Substitutions in a helical minibinder against a Helicobacter OB domain protein

The target is a transport-associated OB type 1 domain-containing protein from Helicobacter, possibly one domain of it.

Target sequence: MNQLIGEIVAIKEAEGIAFIKVQGEGFVLGVMTLRGGLGVGERVRASFKESDVMVAHKQSEKISARNKFLSPIFSITHNEVLARVKFEFCGGEISSLISYEACKELGIEVGEEFFWFVKSNEIILERLG

Starting design: SELLEEILRVLYRLKQLERQGKERKKLFRKQMKKFRKIIKKAKKKGNPKKFRKYKNNMYLFMLVFFNQMEKLKDKYDEVKAKYKKLRRQ

The predicted pose of the binder on its target:
């Protein structure tokens, strides 16, 4: 599971639902969750599955996902069905699990930049202290 | 030892994830009570716009809750698997 650390910098609430912005070193994440329990200024760990990370060409700009980042790929491992693609991201790494067919169709290659993205409802937050 | 310290950190994390889950269930019950009260009142007073609005709001809230609880459970299970692996060492 992918993990990113940051600080809550904004919360927008309506009818028990919250959209939270988490500021890390070099990124901002949007997270859709329940209202309550977390406040601005708190340090959090944001977690999301590798299988919830999608990959797109850098020309694919009109996507509804609120968390979209352009990053270089440094590792691709695969079998005949599945590919694990690793991105260098803000001093750490992000992994995506996609079909090998999609990997081939997109022309995914080590050293090239691709968008990776994750929907705000796929992320959970843990308070760090 | 370093291993013991890591086991304790993972146990603490499991306890925090459990507390987060219980807190979210409490928030869910509280908000559902609010929704049901508003919806019942709107039906009694014959306010179909307000009735529909809050039925929709309640539905969206439930979707967010169940999705977040599913993600929280998945994370808990991952951390628990890490704990079990550490205990074997």
């Amino acid at each position: 599971m992918n993990q990113l650390i940051g600080e809550i910098v904004a919360i927008k609430e309506a009818e028990g639902i919250a959209f939270i912005k988490v500021q890390g070193e070099g990124f901002v994440l949007g997270v859709m969750t329940l209202r309550g329990g977390l406040g601005v200024g708190e340090r959090v760990r944001a977690s999301f599955k590798e299988s919830d990370v999608m990959v797109a060409h850098k020309q694919s700009e009109k996507i509804s996902a609120r968390n979209k980042f352009l990053s270089p790929i440094f590792s691709i491992t695969h079998n005949e069905v599945l590919a694990r693609v690793k991105f260098e991201f803000c001093g750490g790494e992000i992994s995506s699990l996609i079909s090998y067919e999609a990997c081939k169709e997109l022309g995914i290659e080590v050293g090239e930049e691709f968008f990776w993205f994750v929907k705000s409802n796929e992320i959970i937050l843990e308070r760090l202290g | 030892s370093e291993l013991l310290e890591e086991i304790l950190r993972v146990l603490y994390r499991l306890k925090q994830l459990e507390r987060q889950g219980k807190e979210r269930k409490k928030l869910f019950r509280k908000q559902m009570k609010k929704f049901r009260k508003i919806i019942k009142k709107a039906k009694k007073k014959g306010n179909p716009k307000k009735f529909r609005k809050y039925k929709n709001n309640m539905y969206l809230f439930m979707l967010v809750f169940f999705n977040q609880m599913e993600k929280l459970k998945d994370k808990y299970d991952e951390v628990k698997a890490k704990y079990k692996k550490l205990r074997r060492q």

The binder has 89 residues and meets the target with two helices. From helix 1, R13 forms a salt bridge with target E126, and Q20 hydrogen-bonds to the backbone of target L125. From helix 2, F61, V64 and F65 gather around target L34, while Q68 hydrogen-bonds to target T33 and nearby backbone. Further along, binder K71 pairs with target D52 and E122, D74 pairs with target K49, and K75 and E78 reach the target's N-terminus.

All structures and outcomes here come from computational prediction, not from measurement. Each mutant is built on and compared with the template, the best design up to that point.

1. Mutant Q31V+N67W+E78D shows a predicted loss in affinity. On helix 2, W67 rests against target N121 but gives up the asparagine's hydrogen bond to its backbone. The shorter D78 likewise touches target M1 without the former backbone bond. On helix 1, V31 leaves target G16 and only grazes E15. Trading hydrogen bonds for simple contact may contribute, though the three effects cannot be separated.

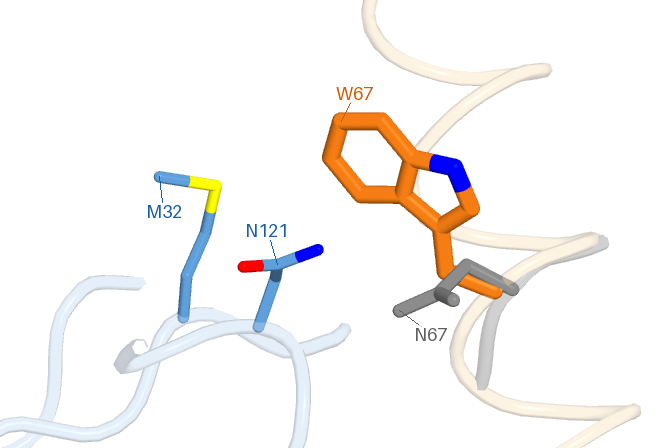
N67W beside target M32 and N121, with the old side chain in gray, the new one in orange and target residues in blue. Here and below, any dashes link polar atoms that lie close in one sampled model; the discussion ignores those that don't recur across predictions.

2. Predicted binding strength for L17F+F61M+E78L is lower than for the template. Binder F17 still lies against target E126, and M61 against target G16 and L34. L78 touches target M1 but cannot hydrogen-bond through its side chain. Binder R13 and R24 also lose contact with target R45 and L34, respectively. A flexible methionine may fill the space at 61 less well than a ring.

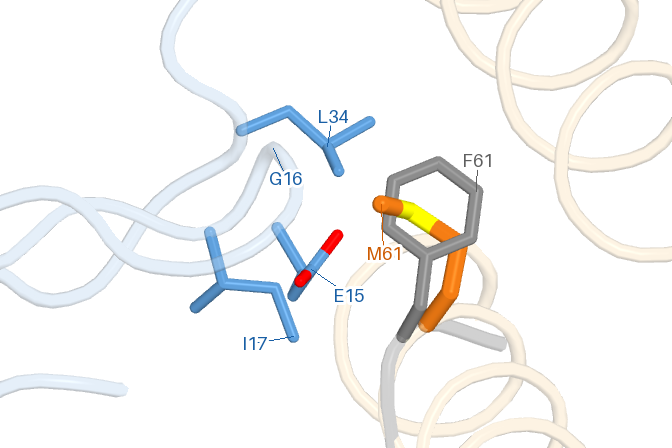
F61M with target E15, G16, I17 and L34.

3. With V64I+F65P, the modelled hold on the target is looser. Binder V64 sits among target I17, M32, T33 and L34, whereas the larger isoleucine keeps only I17 and M32. P65 still meets target L34, but proline lacks the backbone NH that a helix needs. Distortion of helix 2 could explain why binder N57 and K75 also lose contacts.

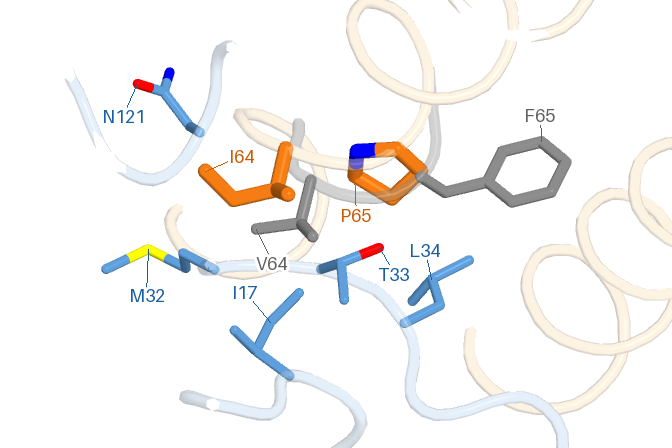
V64I+F65P with target I17, M32, T33, L34 and N121.

4. Carrying L17F+F65K, the binder is expected to bind less readily. F17 again keeps the leucine's contact with target E126. K65 still reaches target L34, while binder R24 loses touch with it. The partners change little, but a charged, flexible lysine is plausibly a poorer cover for a leucine than phenylalanine is.

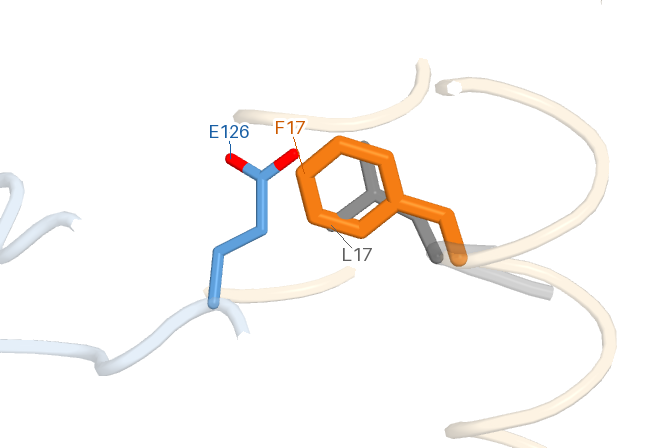
L17F next to target E126.

5. Mutant Q16G+Q31R+K75L shows a large predicted gain in affinity. On helix 2, L75 gives up the lysine's hydrogen bond to target Q3, keeps its contacts with M1, S47 and I124, and adds E126. Leucine probably suits this partly nonpolar patch because it covers it without burying a charge. Binder position 16 has no lasting target contact before or after, and R31 only brushes target E15 and G16. The contacts point to K75L, although it is not tested alone. This mutant becomes the template.

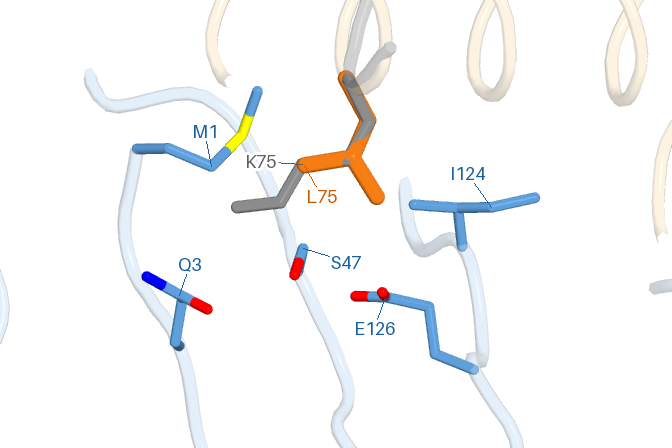
K75L among target M1, Q3, S47, I124 and E126.

6. Binding for R24Q+F61R+F65Y is predicted to be weaker than for the template. Binder R24 touches target L34 and hydrogen-bonds to T33, and glutamine does neither. R61 gains a hydrogen bond to the backbone of target E15 but leaves L34, while Y65 stays on it. The new polar contact apparently does not make up for the reduced cover over target L34.

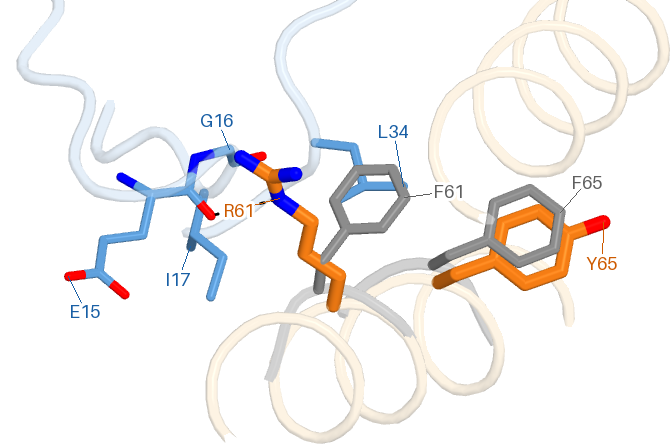
F61R+F65Y with target E15, G16, I17 and L34.

7. With L27F+L60F, the modelled hold is neither tighter nor looser. On helix 1, F27 extends the leucine's contact with target L34 to G16 and G36. On helix 2, F60 only skims target I17, as L60 does. These positions seem to tolerate rings without profiting from them, and the template stays.

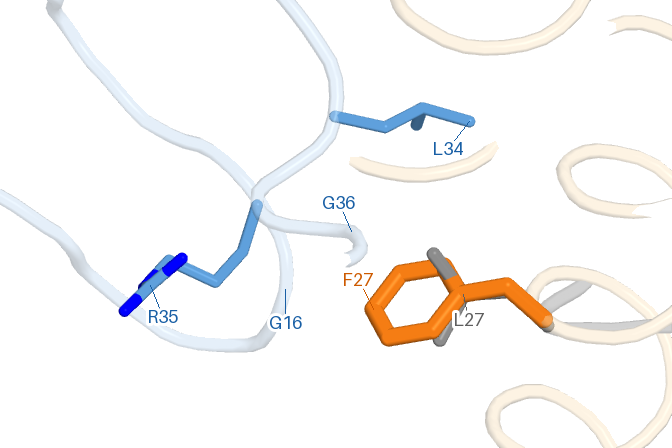
L27F near target G16, L34, R35 and G36.

8. Bearing Q68M+K71Y, the binder is expected to bind less readily. The amide of binder Q68 hydrogen-bonds to target T33 and the backbone of M32 and I123. Methionine loses all of this and touches target L34 instead. Y71 hydrogen-bonds to target D52 but cannot reproduce the lysine's salt bridges to D52 and E122. This stretch of the target appears to need polar partners.

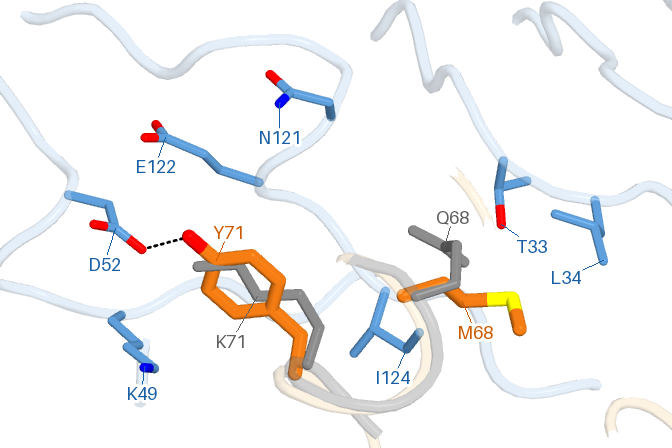
Q68M+K71Y with target T33, L34, K49, D52, E122 and I124.

9. Mutant Q20I+F35P+V64S shows a predicted loss in affinity. Binder I20 touches target E126 but forfeits the hydrogen bond to the L125 backbone. P35 loses the ring's contact with target E15 and may disturb helix 1. The small, polar S64 keeps target I17 but not T33 or L34. With mutant 3, this suggests that valine is about the right size at 64.

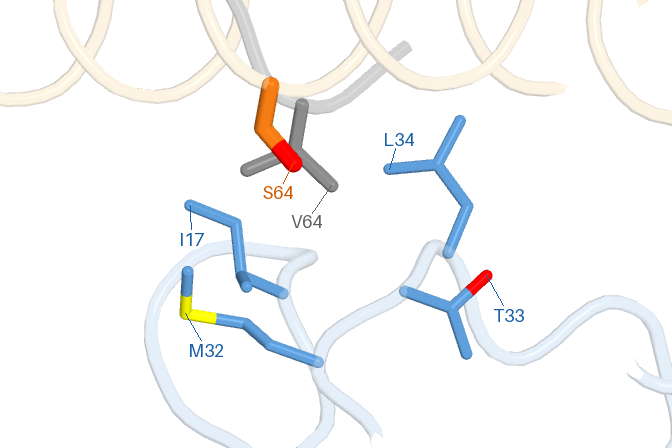
V64S facing target I17, M32, T33 and L34.

10. Predicted binding strength for L75E+E78D falls below the template's. Of the leucine's partners, binder E75 retains only target M1, losing S47, I124 and E126. D78 lets go of target M1 and barely reaches K49. A carboxylate probably fits poorly beside nonpolar I124 and acidic E126, and binder R13 and L17 lose contacts in the same region.

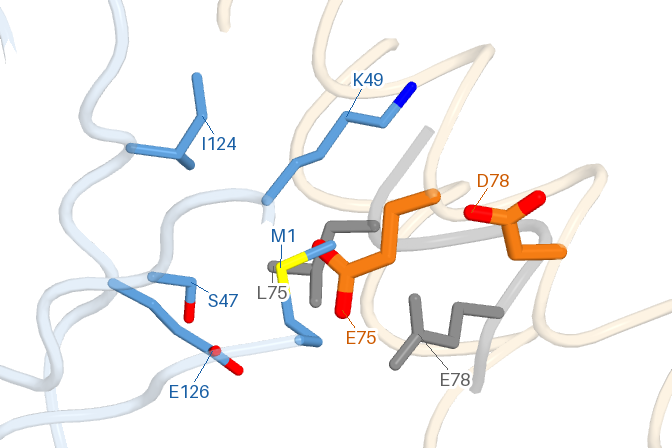
L75E+E78D with target M1, S47, K49, I124 and E126.

11. With L17Y+R31N+F65V, the modelled hold is much looser. Binder Y17 makes only glancing contact with target M1, S47 and E126, and the neighbouring Q20 loses its bond to the L125 backbone. N31 remains marginal near target G16. V65 still touches target L34, but binder V64 no longer does. The bulky tyrosine may displace helix 1 while the smaller valine leaves L34 less covered.

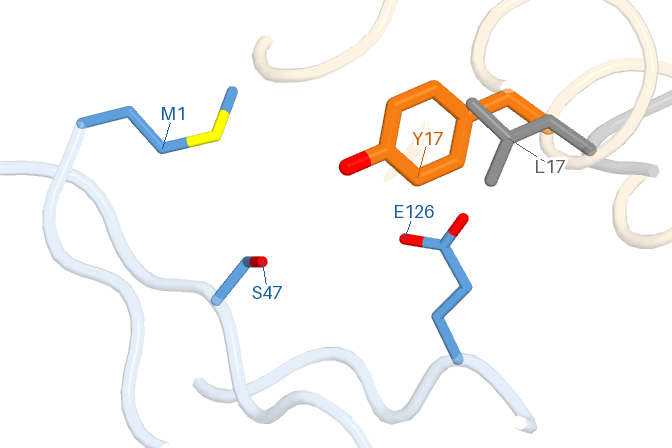
L17Y near target M1, S47 and E126.

12. Given F65L+K71Y, the binder is expected to bind less readily. L65 preserves the contact with target L34. Y71 lies against target K49, E122 and I124, but the salt bridges to D52 and E122 disappear. As in mutant 8, a ring seems a poor exchange for a positive charge between these acids, although F65L may share the cost.

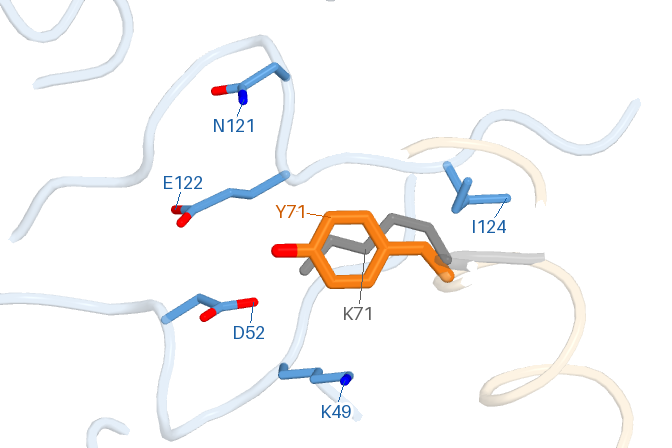
K71Y among target K49, D52, N121, E122 and I124.

13. Mutant L27H+N57D+L75D shows a large predicted loss in affinity. Binder D57 brings a negative charge close to target E15. D75 does the same near target E126 and, like E75 earlier, keeps contact only with M1. H27 exchanges the leucine's contact with target L34 for faint ones. Repulsion at two sites, together with lost nonpolar contact, is a likely explanation.

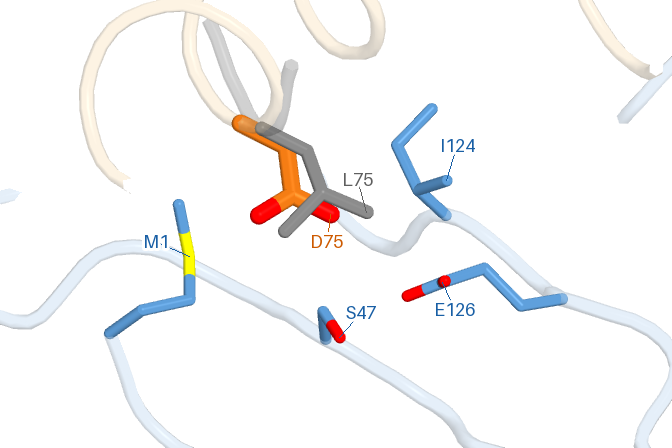
L75D with target M1, S47, I124 and E126.

14. Binding for N67T+E78W is predicted to be stronger than for the template. T67 settles against target N121, which the template's asparagine hardly reaches. W78 loses the hydrogen bond to the backbone of target M1 but lies across both M1 and Q3. Its broad ring may cover this edge as aspartate and leucine do not, though either substitution could supply the gain. This mutant becomes the template.

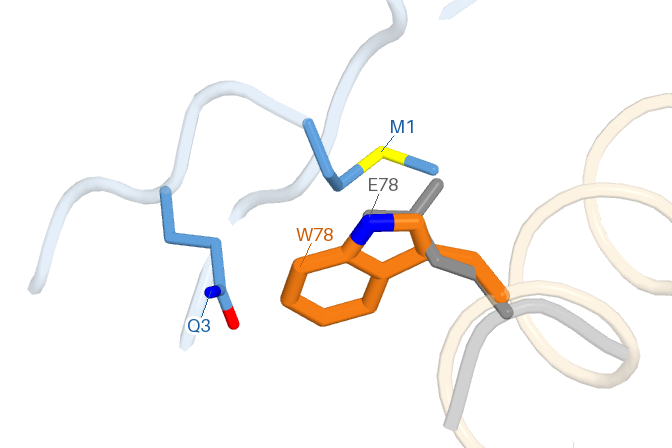
E78W beside target M1 and Q3.

15. With N57H+Q68R+K71N, the modelled hold is much looser. H57 keeps the contact with target E15. R68 retains hydrogen bonds to target T33 and the I123 backbone, but loses the one that Q68 makes to the N121 backbone in this template. N71 hydrogen-bonds to target K49, E122 and the N121 backbone, yet gives up the salt bridge to D52. Neutral hydrogen bonds apparently do not replace that charge pair.

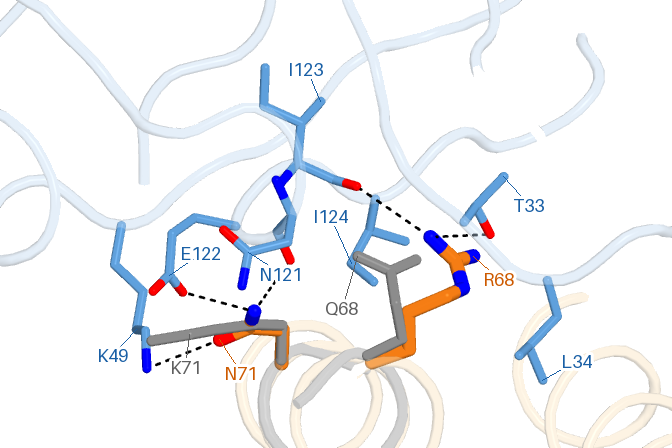
Q68R+K71N with target T33, K49, N121, E122, I123 and I124.

16. Carrying K26R+P48K+Q68R, the binder is expected to bind less readily. Binder positions 26 and 48 have no lasting target contact in either form. R68 again adds contact with target I124 and loses the bond to the N121 backbone. Arginine may be too long for this site, though the other substitutions could act through the binder's fold. The milder loss than in mutant 15 fits a useful role for binder K71.

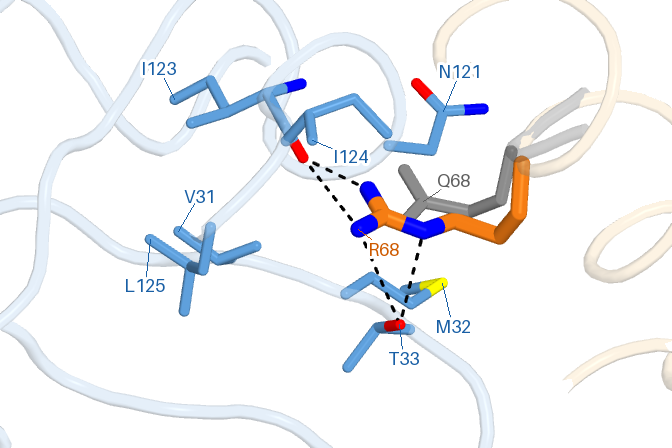
Q68R with target M32, T33, N121, I123 and I124.

The best design overall is mutant 14, which differs from the start by Q16G+Q31R+N67T+K75L+E78W. It is predicted to bind far better than the starting design, and its interface is modelled with confidence.

Final design: SELLEEILRVLYRLKGLERQGKERKKLFRKRMKKFRKIIKKAKKKGNPKKFRKYKNNMYLFMLVFFTQMEKLKDLYDWVKAKYKKLRRQ

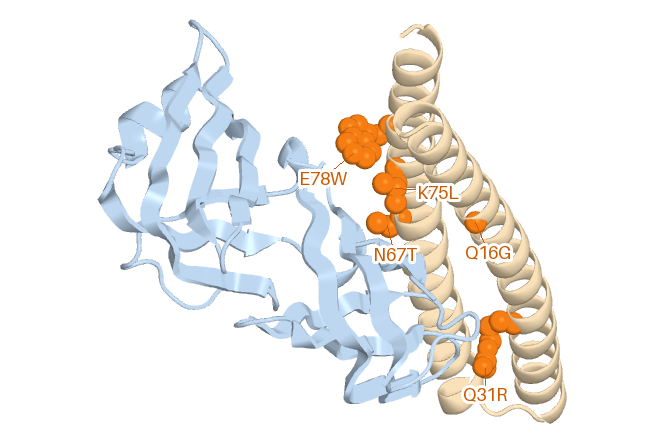
The final complex, with the target in pale blue, the binder in pale orange and side chains that differ from the start as orange spheres.

The predictions favor a binder whose second helix alternates nonpolar patches with specific polar contacts, although every preference is inferred from combined substitutions. Around target I17, M32 and L34, they favor phenylalanines at binder 61 and 65 with a compact valine at 64. Next come a small threonine at 67, a glutamine at 68 to hydrogen-bond with target T33 and nearby backbone, and a lysine at 71 facing target D52 and E122. Binder D74, never varied, pairs with target K49. Near target M1, Q3 and I124, they favor leucine at 75 and tryptophan at 78.

Helix 1 adds the unvaried R13 salt bridge and L17 at target E126, with hydrogen bonds from Q20 and R24. The predictions argue against acids at binder 57 and 75, which face target glutamates, and against rings at 17, loss of the positive charge at 71, and prolines within either helix.